Fitting an Antibody to a Lytic Transglycosylase Domain

A glutamate on a helix, the only one in the site, marks the surface this antibody faces. The target is a lytic transglycosylase domain-containing protein from Acidithiobacillaceae, possibly just one domain of it. Nothing here was tested at the bench; all structures and binding effects are model predictions.

Target: MIPLPVCETAAAIYYHEPVIILRAIAKVEGGWRGARVQDANGTADHGLMQINSVWRPVLHREGWRMHSVQWHDCASTFVGAWILRQELNQAHNFWLGVAWYQSRNPVYGVPFAHKVYRAAQEITDGSKR

Starting antibody Fv: VH: EVQLVESGGGLVQPGRSLKLSCLASGSTISGYIMKWIRQAPGKGLEWVASIAGNGGSTYYADTVKGRFTISRDNARNTLYLQMTSLRSEDTALYYCAADYVKRKRFLKDFWGPGTVVTVSS VL: EIVLTQSPTTMAASPGEKVTLNCLASSSVFSVTWYQQKSGASPKLWIYGTSNLASGVPNRFSGSGSGTSYSLAISSMEAEDVATYYCLHYSEKGYWTFGAGTKLELK

Computed backbone of the complex, before any changes:
């Protein structure tokens, strides 16, 4: 089993994303190995990175199974990073892309992006101390 | 899909109160952020109030803060706007709108046809 | 608070003409949303996240901008595009702000 920090670093390098942002997203999402959290719209969020079932058809085409994303932290991390890359590329604005990781609805996405920013600062400050 | 129908508009005198309702069908409102937007005759759109899906967070435009109260009754699938101390500038067509909660890869909302409120002596 | 200033207030265009509607924010924002409203109808979400077309919006529409300056463009005016267009900003504090609208008419 590959340690989570190794997966985070590898995913960040592969998708050209700051590793601190991937860690902050995981912290704010609050997922865990095996997680399946029901959303009100009939979809569910899976695993460490809280990958929503709306991504299932796209993930299947890319060679991923939702079961792996749910139960394996490294798979969850790589898929989460890939999702962030898709949203960053579509948003044409870094923090809008981070917001879209959780939702295209600004009522949810905007507060999420601010929480990720604060979590990234806390992680950075903690590692300096 | 959700369909929204507003009701409770009418002619009222300044200083009086009125309660608007917005009945939803096709889906429960518990999964949506609900909003009131108004449009005065011949004028643009103005946001009035919003309420989160869980009912815990409410937000108001400065022009109505302290006079209007937004609320929801999930058991009746209904959104409300309690308006007090009405003024002539509150005269408008009042729309109810619903937004999907999180985890959509698109943005989509639903609007009712509106209910007319006229505040006149 | 953010104020959105739309210009022009009214515009007329002939079929096939390129149309550009402007939205100026009083301070920097990271995206705007556009609504289309036809006479006698409820508003329709048209463009969100500055440049992303809502479902069913024809590809002749586009959105662009950054900082304080945003626009909605129509590459080739059609009669069905006659409407009032509103730009909108959502703030971190939970407030929604509409511009005053631009009325687009057929010349």
């Amino acid at each position: 089993m590959i340690p989570l920090p190794v997966c985070e670093t590898a995913a960040a390098i592969y998708y050209h994303e700051p590793v601190i942002i991937l860690r902050a997203i995981a912290k704010v999402e609050g997922g865990w190995r095996g997680a399946r959290v029901q959303d009100a719209n009939g979809t569910a969020d899976h695993g460490l990175m809280q990958i929503n079932s709306v991504w299932r058809p796209v993930l299947h085409r890319e060679g991923w199974r939702m079961h792996s994303v749910q139960w394996h932290d490294c798979a969850s991390t790589f898929v989460g990073a890939w999702i962030l890359r898709q949203e960053l590329n579509q948003a044409h604005n870094f923090w809008l892309g981070v917001a879209w990781y959780q939702s295209r609805n600004p009522v949810y996405g905007v507060p999420f992006a601010h929480k990720v920013y604060r979590a990234a600062q806390e992680i950075t400050d903690g590692s300096k101390r | 899909e959700v369909q929204l129908v507003e009701s409770g508009g009418g002619l009222v005198q300044p200083g009086r109160s009125l309660k608007l309702s917005c009945l939803a069908s096709g889906s429960t409102i518990s999964g949506y952020i609900m909003k009131w937007i108004r449009q005065a005759p011949g004028k643009g759109l103005e946001w009035v109030a919003s309420i989160a899906g869980n009912g815990g967070s409410t937000y108001y435009a400065d022009t109505v803060k302290g006079r209007f109260t937004i609320s929801r009754d999930n058991a009746r699938n209904t959104l409300y706007l309690q308006m007090t101390s009405l003024r002539s500038e509150d005269t408008a067509l009042y729309y109810c709108a619903a937004d999907y909660v999180k985890r959509k890869r698109f943005l989509k909302d639903f609007w009712g046809p509106g209910t007319v409120v006229t505040v006149s002596s | 608070e953010i104020v959105l200033t739309q210009s022009p207030t009214t515009m007329a265009a002939s079929p096939g003409e390129k149309v550009t509607l402007n939205c100026l924010a009083s301070s920097s924002v990271f995206s705007v949303t556009w609504y289309q409203q036809k006479s006698g109808a409820s508003p329709k979400l048209w463009i969100y996240g500055t440049s992303n077309l809502a479902s069913g919006v024809p590809n002749r529409f586009s959105g662009s901008g950054s900082g304080t300056s945003y626009s909605l463009a129509i590459s080739s005016m059609e009669a069905e595009d006659v409407a009032t267009y509103y730009c909108l900003h959502y703030s971190e504090k939970g407030y929604w702000t509409f511009g005053a609208g631009t009325k687009l008419e057929l010349k």

Numbering is sequential along each chain. That glutamate is target E29, and together with target D45 it forms salt bridges to heavy-chain R103 in CDR-H3. Each round modifies the running best, initially the starting antibody, and is compared with it.

Problem 1. What does light-chain Y48L, in the framework, do to the complex?

Solution. Predicted affinity is far lower, and the swap is dropped. The tyrosine lies against target W100 and R104 and hydrogen-bonds to R104. With leucine, the model cannot place the antibody reliably. A flat ring probably suits the target's indole and guanidinium groups better than a branched side chain does.

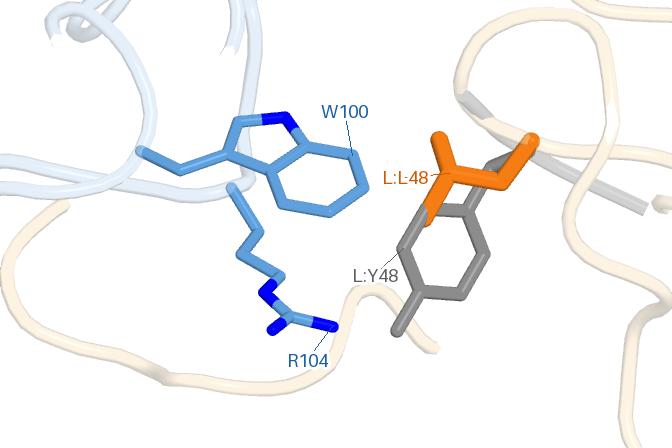
Light-chain Y48L near target W100 and R104, with the old side chain gray, the new one orange and target residues blue. Only one of the repeated predictions is pictured each time, with dashes for its possible hydrogen bonds; the description keeps to bonds found in a majority of the models.

Problem 2. How does light-chain E92N, in CDR-L3, fare?

Solution. It is predicted to destabilize the complex and is discarded. Both side chains touch target H114 and hydrogen-bond to it, so the contacts do not explain the difference. Glutamate's charge or longer reach may suit the histidine.

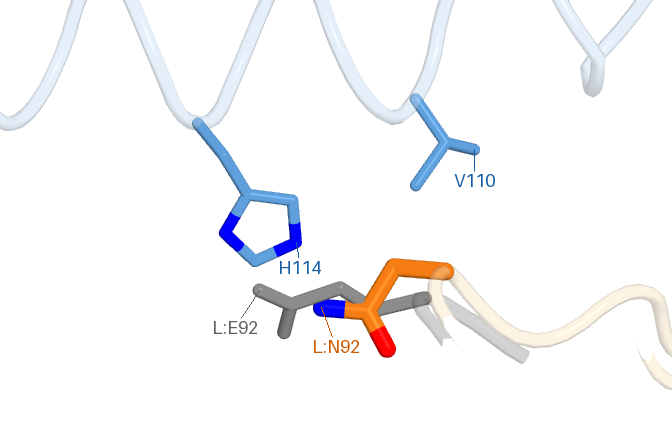
Light-chain E92N near target V110 and H114.

Problem 3. What follows from light-chain Y48W, in the framework?

Solution. Predicted affinity falls steeply, so tyrosine stays. Its contacts with target W100 and R104 give way to an uncertain binding arrangement. Aromatic character alone seems insufficient, perhaps because the double ring is too bulky.

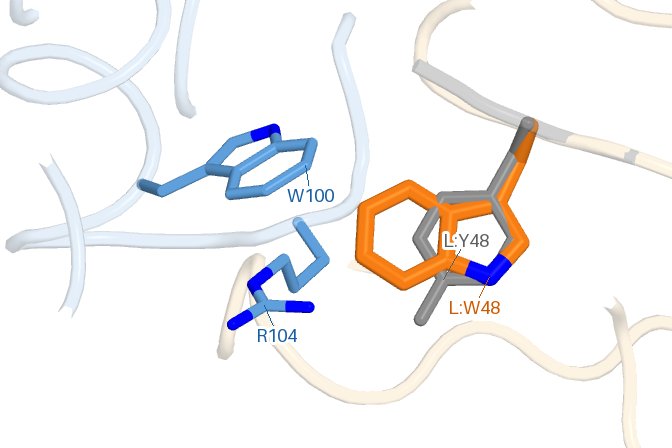
Light-chain Y48W laid onto the earlier pose, near target W100 and R104.

Problem 4. What happens when heavy-chain V101I, in CDR-H3, accompanies light-chain F30R, in CDR-L1?

Solution. The pair is predicted to destabilize the complex severely and is set aside. The valine rests on target Y108, while the phenylalanine grazes target N93 and V110. The variant has no trustworthy placement. Added bulk or a new charge by a nonpolar surface could be responsible, but the two cannot be separated.

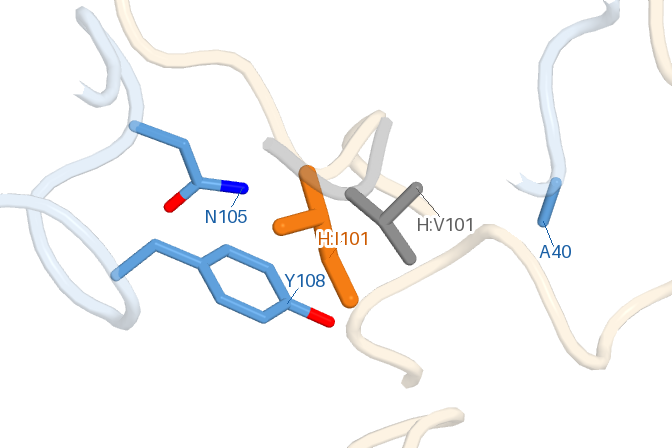
Heavy-chain V101I laid onto the earlier pose, near target A40, N105 and Y108.

Problem 5. How does heavy-chain I33Y, in CDR-H1, compare?

Solution. Predicted affinity is higher, making this the running best. Isoleucine touches target V107 and Y108, whereas tyrosine touches only V107. The ring may cover that valine better, though the contacts alone do not account for the gain.

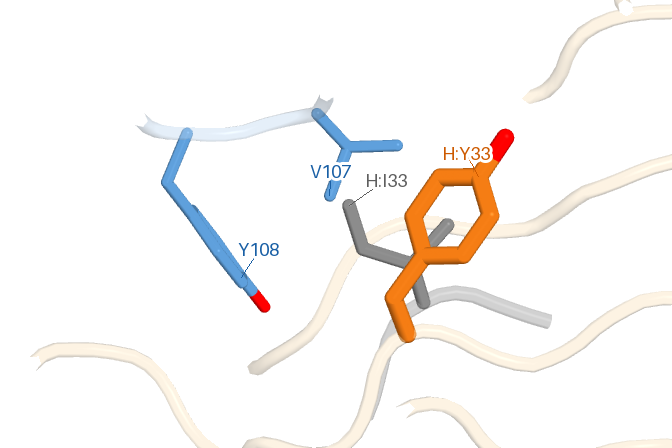
Heavy-chain I33Y near target V107 and Y108.

Problem 6. What is the effect of light-chain S31Y, in CDR-L1?

Solution. Predicted affinity is essentially unchanged, and serine remains. Tyrosine keeps serine's contact with target L96 and extends to V110. The nonpolar patch accommodates a ring, but extra contact brings no evident benefit here.

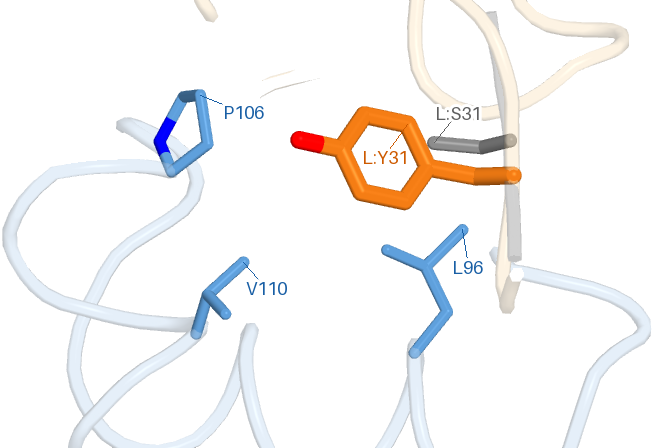
Light-chain S31Y near target L96, P106 and V110.

Problem 7. What comes of heavy-chain G31Y, in CDR-H1, together with light-chain S31K, in CDR-L1?

Solution. The model predicts much lower affinity, and neither swap is kept. The glycine's backbone hydrogen-bonds to target Y108, and the serine meets target L96. Afterwards, the antibody's position is unresolved. Tyrosine might crowd the glycine's spot, or lysine might sit poorly beside leucine; neither is isolated.

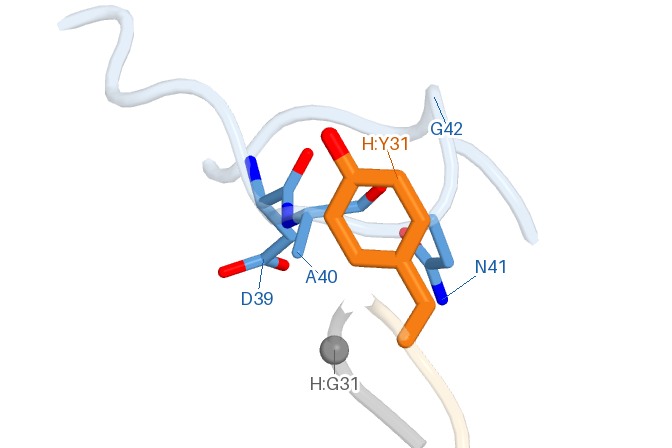
Heavy-chain G31Y laid onto the earlier pose, near target D39, A40, N41 and G42.

Problem 8. What does heavy-chain D99R, in CDR-H3, bring?

Solution. It is predicted to destabilize the complex greatly, so aspartate stays. The aspartate only brushes target N105 and V107, yet arginine leaves no dependable model of the interface. A long, positive side chain may disturb a loop already rich in lysine and arginine.

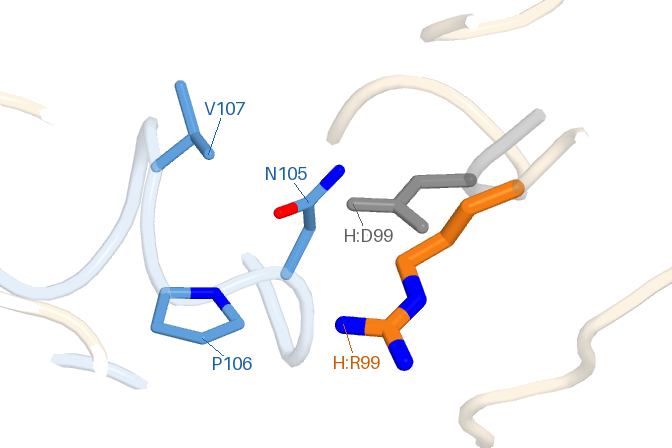
Heavy-chain D99R near target N105, P106 and V107.

Problem 9. How does the framework swap light-chain Y48W behave with heavy-chain Y33 present?

Solution. Predicted affinity is again far lower, and the running best stands. Tyrosine's packing and hydrogen bond at the target W100 and R104 patch are replaced by an uncertain fit. The heavy-chain change does not make tryptophan acceptable.

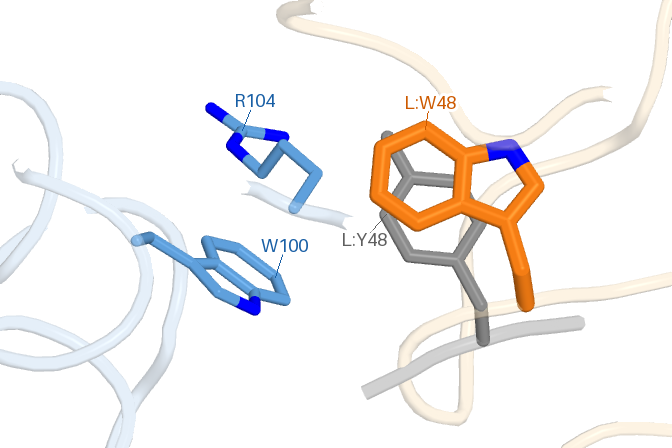
Light-chain Y48W near target W100 and R104.

Problem 10. What results from heavy-chain R105N, in CDR-H3, plus light-chain F30Y, in CDR-L1?

Solution. A large loss of stability is predicted for the complex, and both are discarded. The arginine lies along target V54 and W55, with a backbone hydrogen bond to target R104; the phenylalanine meets target W95. No credible placement emerges for the variant. Asparagine may be too short or the new hydroxyl awkward, but blame cannot be assigned.

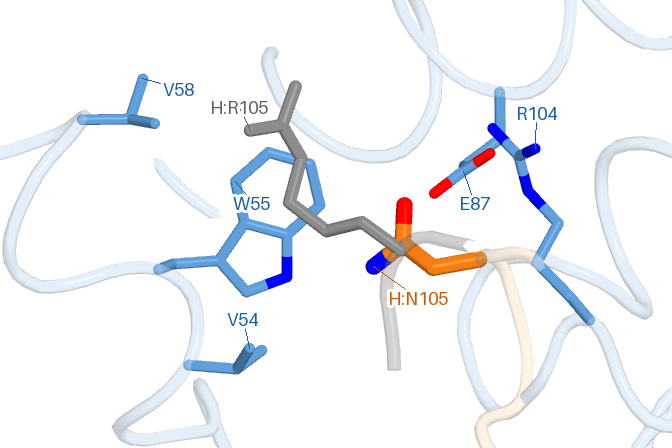
Heavy-chain R105N laid onto the earlier pose, near target V54, W55, V58, E87 and R104.

Problem 11. What does heavy-chain L107F, in CDR-H3, change?

Solution. The swap is predicted to stabilize the complex and joins the running best. Phenylalanine retains leucine's contacts with target R104 and N105 and adds P106, plausibly because rings pack well against proline. Nearby, heavy-chain K104 gains a backbone-to-backbone hydrogen bond with target R104, and heavy-chain Y100 trades its backbone bond to target N105 for contact with N41. Light-chain E92 loses its hydrogen bond to target H114.

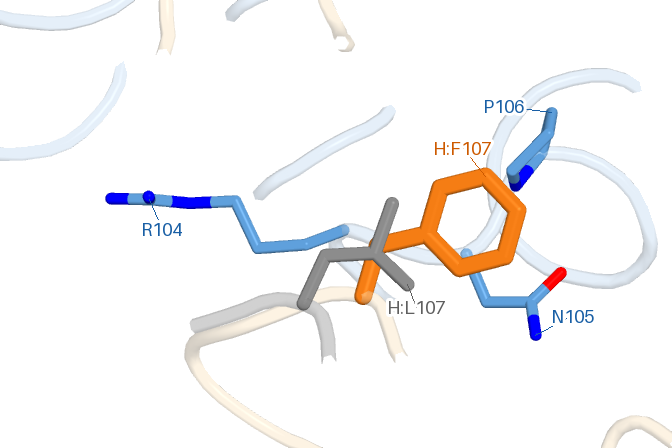
Heavy-chain L107F near target R104, N105 and P106.

Problem 12. Where does light-chain Y48F, in the framework, leave the design?

Solution. Predicted affinity is lower, so tyrosine is retained. Both rings lie against target W100 and R104, and heavy-chain K102 picks up contact with target Q102. Tyrosine's earlier hydrogen bond is already absent from the running best, so the contacts leave the decline unexplained. The milder penalty than with leucine or tryptophan suggests that ring shape matters, with the hydroxyl adding something more.

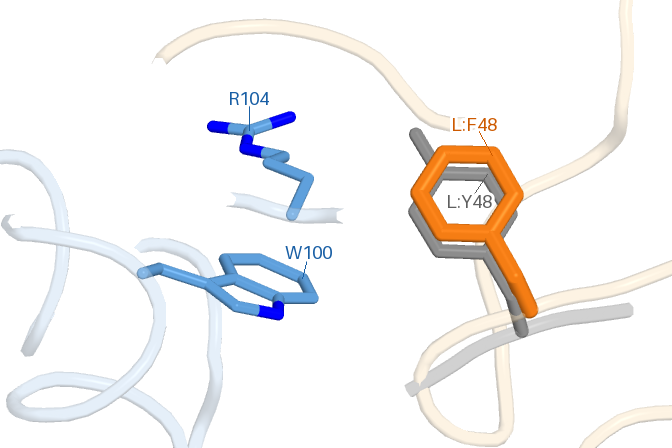
Light-chain Y48F near target W100 and R104.

Problem 13. How do heavy-chain K104S, in CDR-H3, and light-chain S31Y, in CDR-L1, perform together?

Solution. Predicted affinity rises, and both enter the running best. Heavy-chain position 104 gives up its backbone bond and now only skims target R104. The new tyrosine extends from target L96 to P106 and V110, while light-chain W96 leaves P106. In the heavy chain, D99 meets target V107, K102 meets target Q102, and Y100 regains its bond to target N105.

Removing a positive charge near the target's arginine may help. However, S31Y was neutral only in an earlier background and K104S is never tried alone, so the credit belongs to the pair.

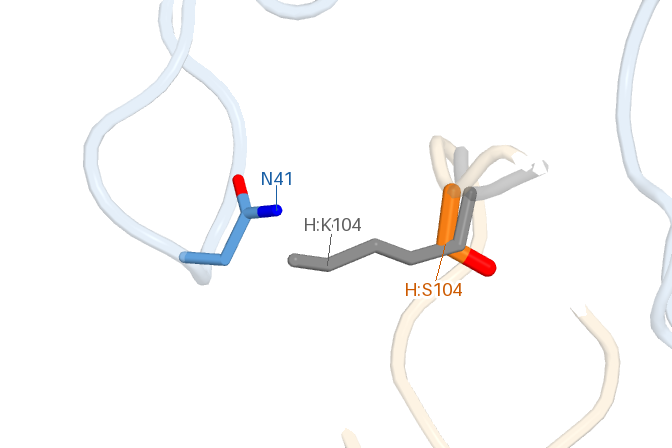
Heavy-chain K104S near target N41.

Problem 14. What is the outcome of light-chain N52T, in CDR-L2?

Solution. Threonine is predicted to stabilize the complex and is carried forward. Asparagine presses against target W100, whereas threonine makes only glancing contact. Easing a polar amide away from the indole might help, but that is conjecture.

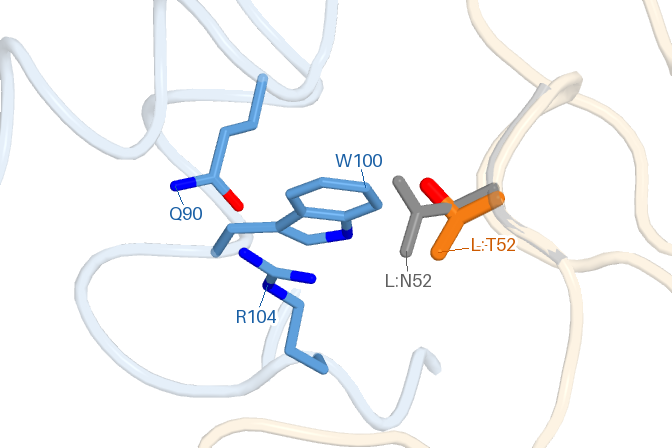
Light-chain N52T near target Q90, W100 and R104.

The overall best carries heavy-chain I33Y, K104S and L107F with light-chain S31Y and N52T. Its predicted affinity is far higher than at the start, and its interface is modelled with confidence.

Final antibody Fv: VH: EVQLVESGGGLVQPGRSLKLSCLASGSTISGYYMKWIRQAPGKGLEWVASIAGNGGSTYYADTVKGRFTISRDNARNTLYLQMTSLRSEDTALYYCAADYVKRSRFFKDFWGPGTVVTVSS VL: EIVLTQSPTTMAASPGEKVTLNCLASSSVFYVTWYQQKSGASPKLWIYGTSTLASGVPNRFSGSGSGTSYSLAISSMEAEDVATYYCLHYSEKGYWTFGAGTKLELK

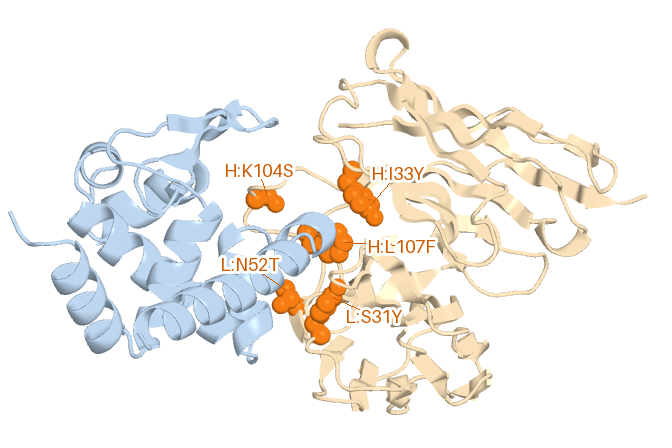
The final complex, with the target pale blue, the antibody pale orange and side chains that differ from the start as orange spheres.

For this target, the predictions favor aromatic rings around the stretch from R104 to V110: heavy-chain Y33 on V107, heavy-chain F107 on R104, N105 and P106, and especially light-chain Y48 on W100 and R104. They also favor glutamate at light-chain 92 and threonine at light-chain 52, each over asparagine, and serine at heavy-chain 104 paired with tyrosine at light-chain 31.

Several other contacts appear to carry the modelled interface, though none is tested alone. Heavy-chain R103 supplies positive charge to target E29 and D45, and the long heavy-chain R105 covers target V54 and W55. Light-chain F30, Y90 and W96 add rings against the nonpolar surface spanning target W95, L96, V107 and V110.

The predictions argue against leucine, tryptophan or phenylalanine at light-chain 48 and arginine at heavy-chain 99. They also disfavor, as pairs only, heavy-chain V101I with light-chain F30R, heavy-chain G31Y with light-chain S31K, and heavy-chain R105N with light-chain F30Y.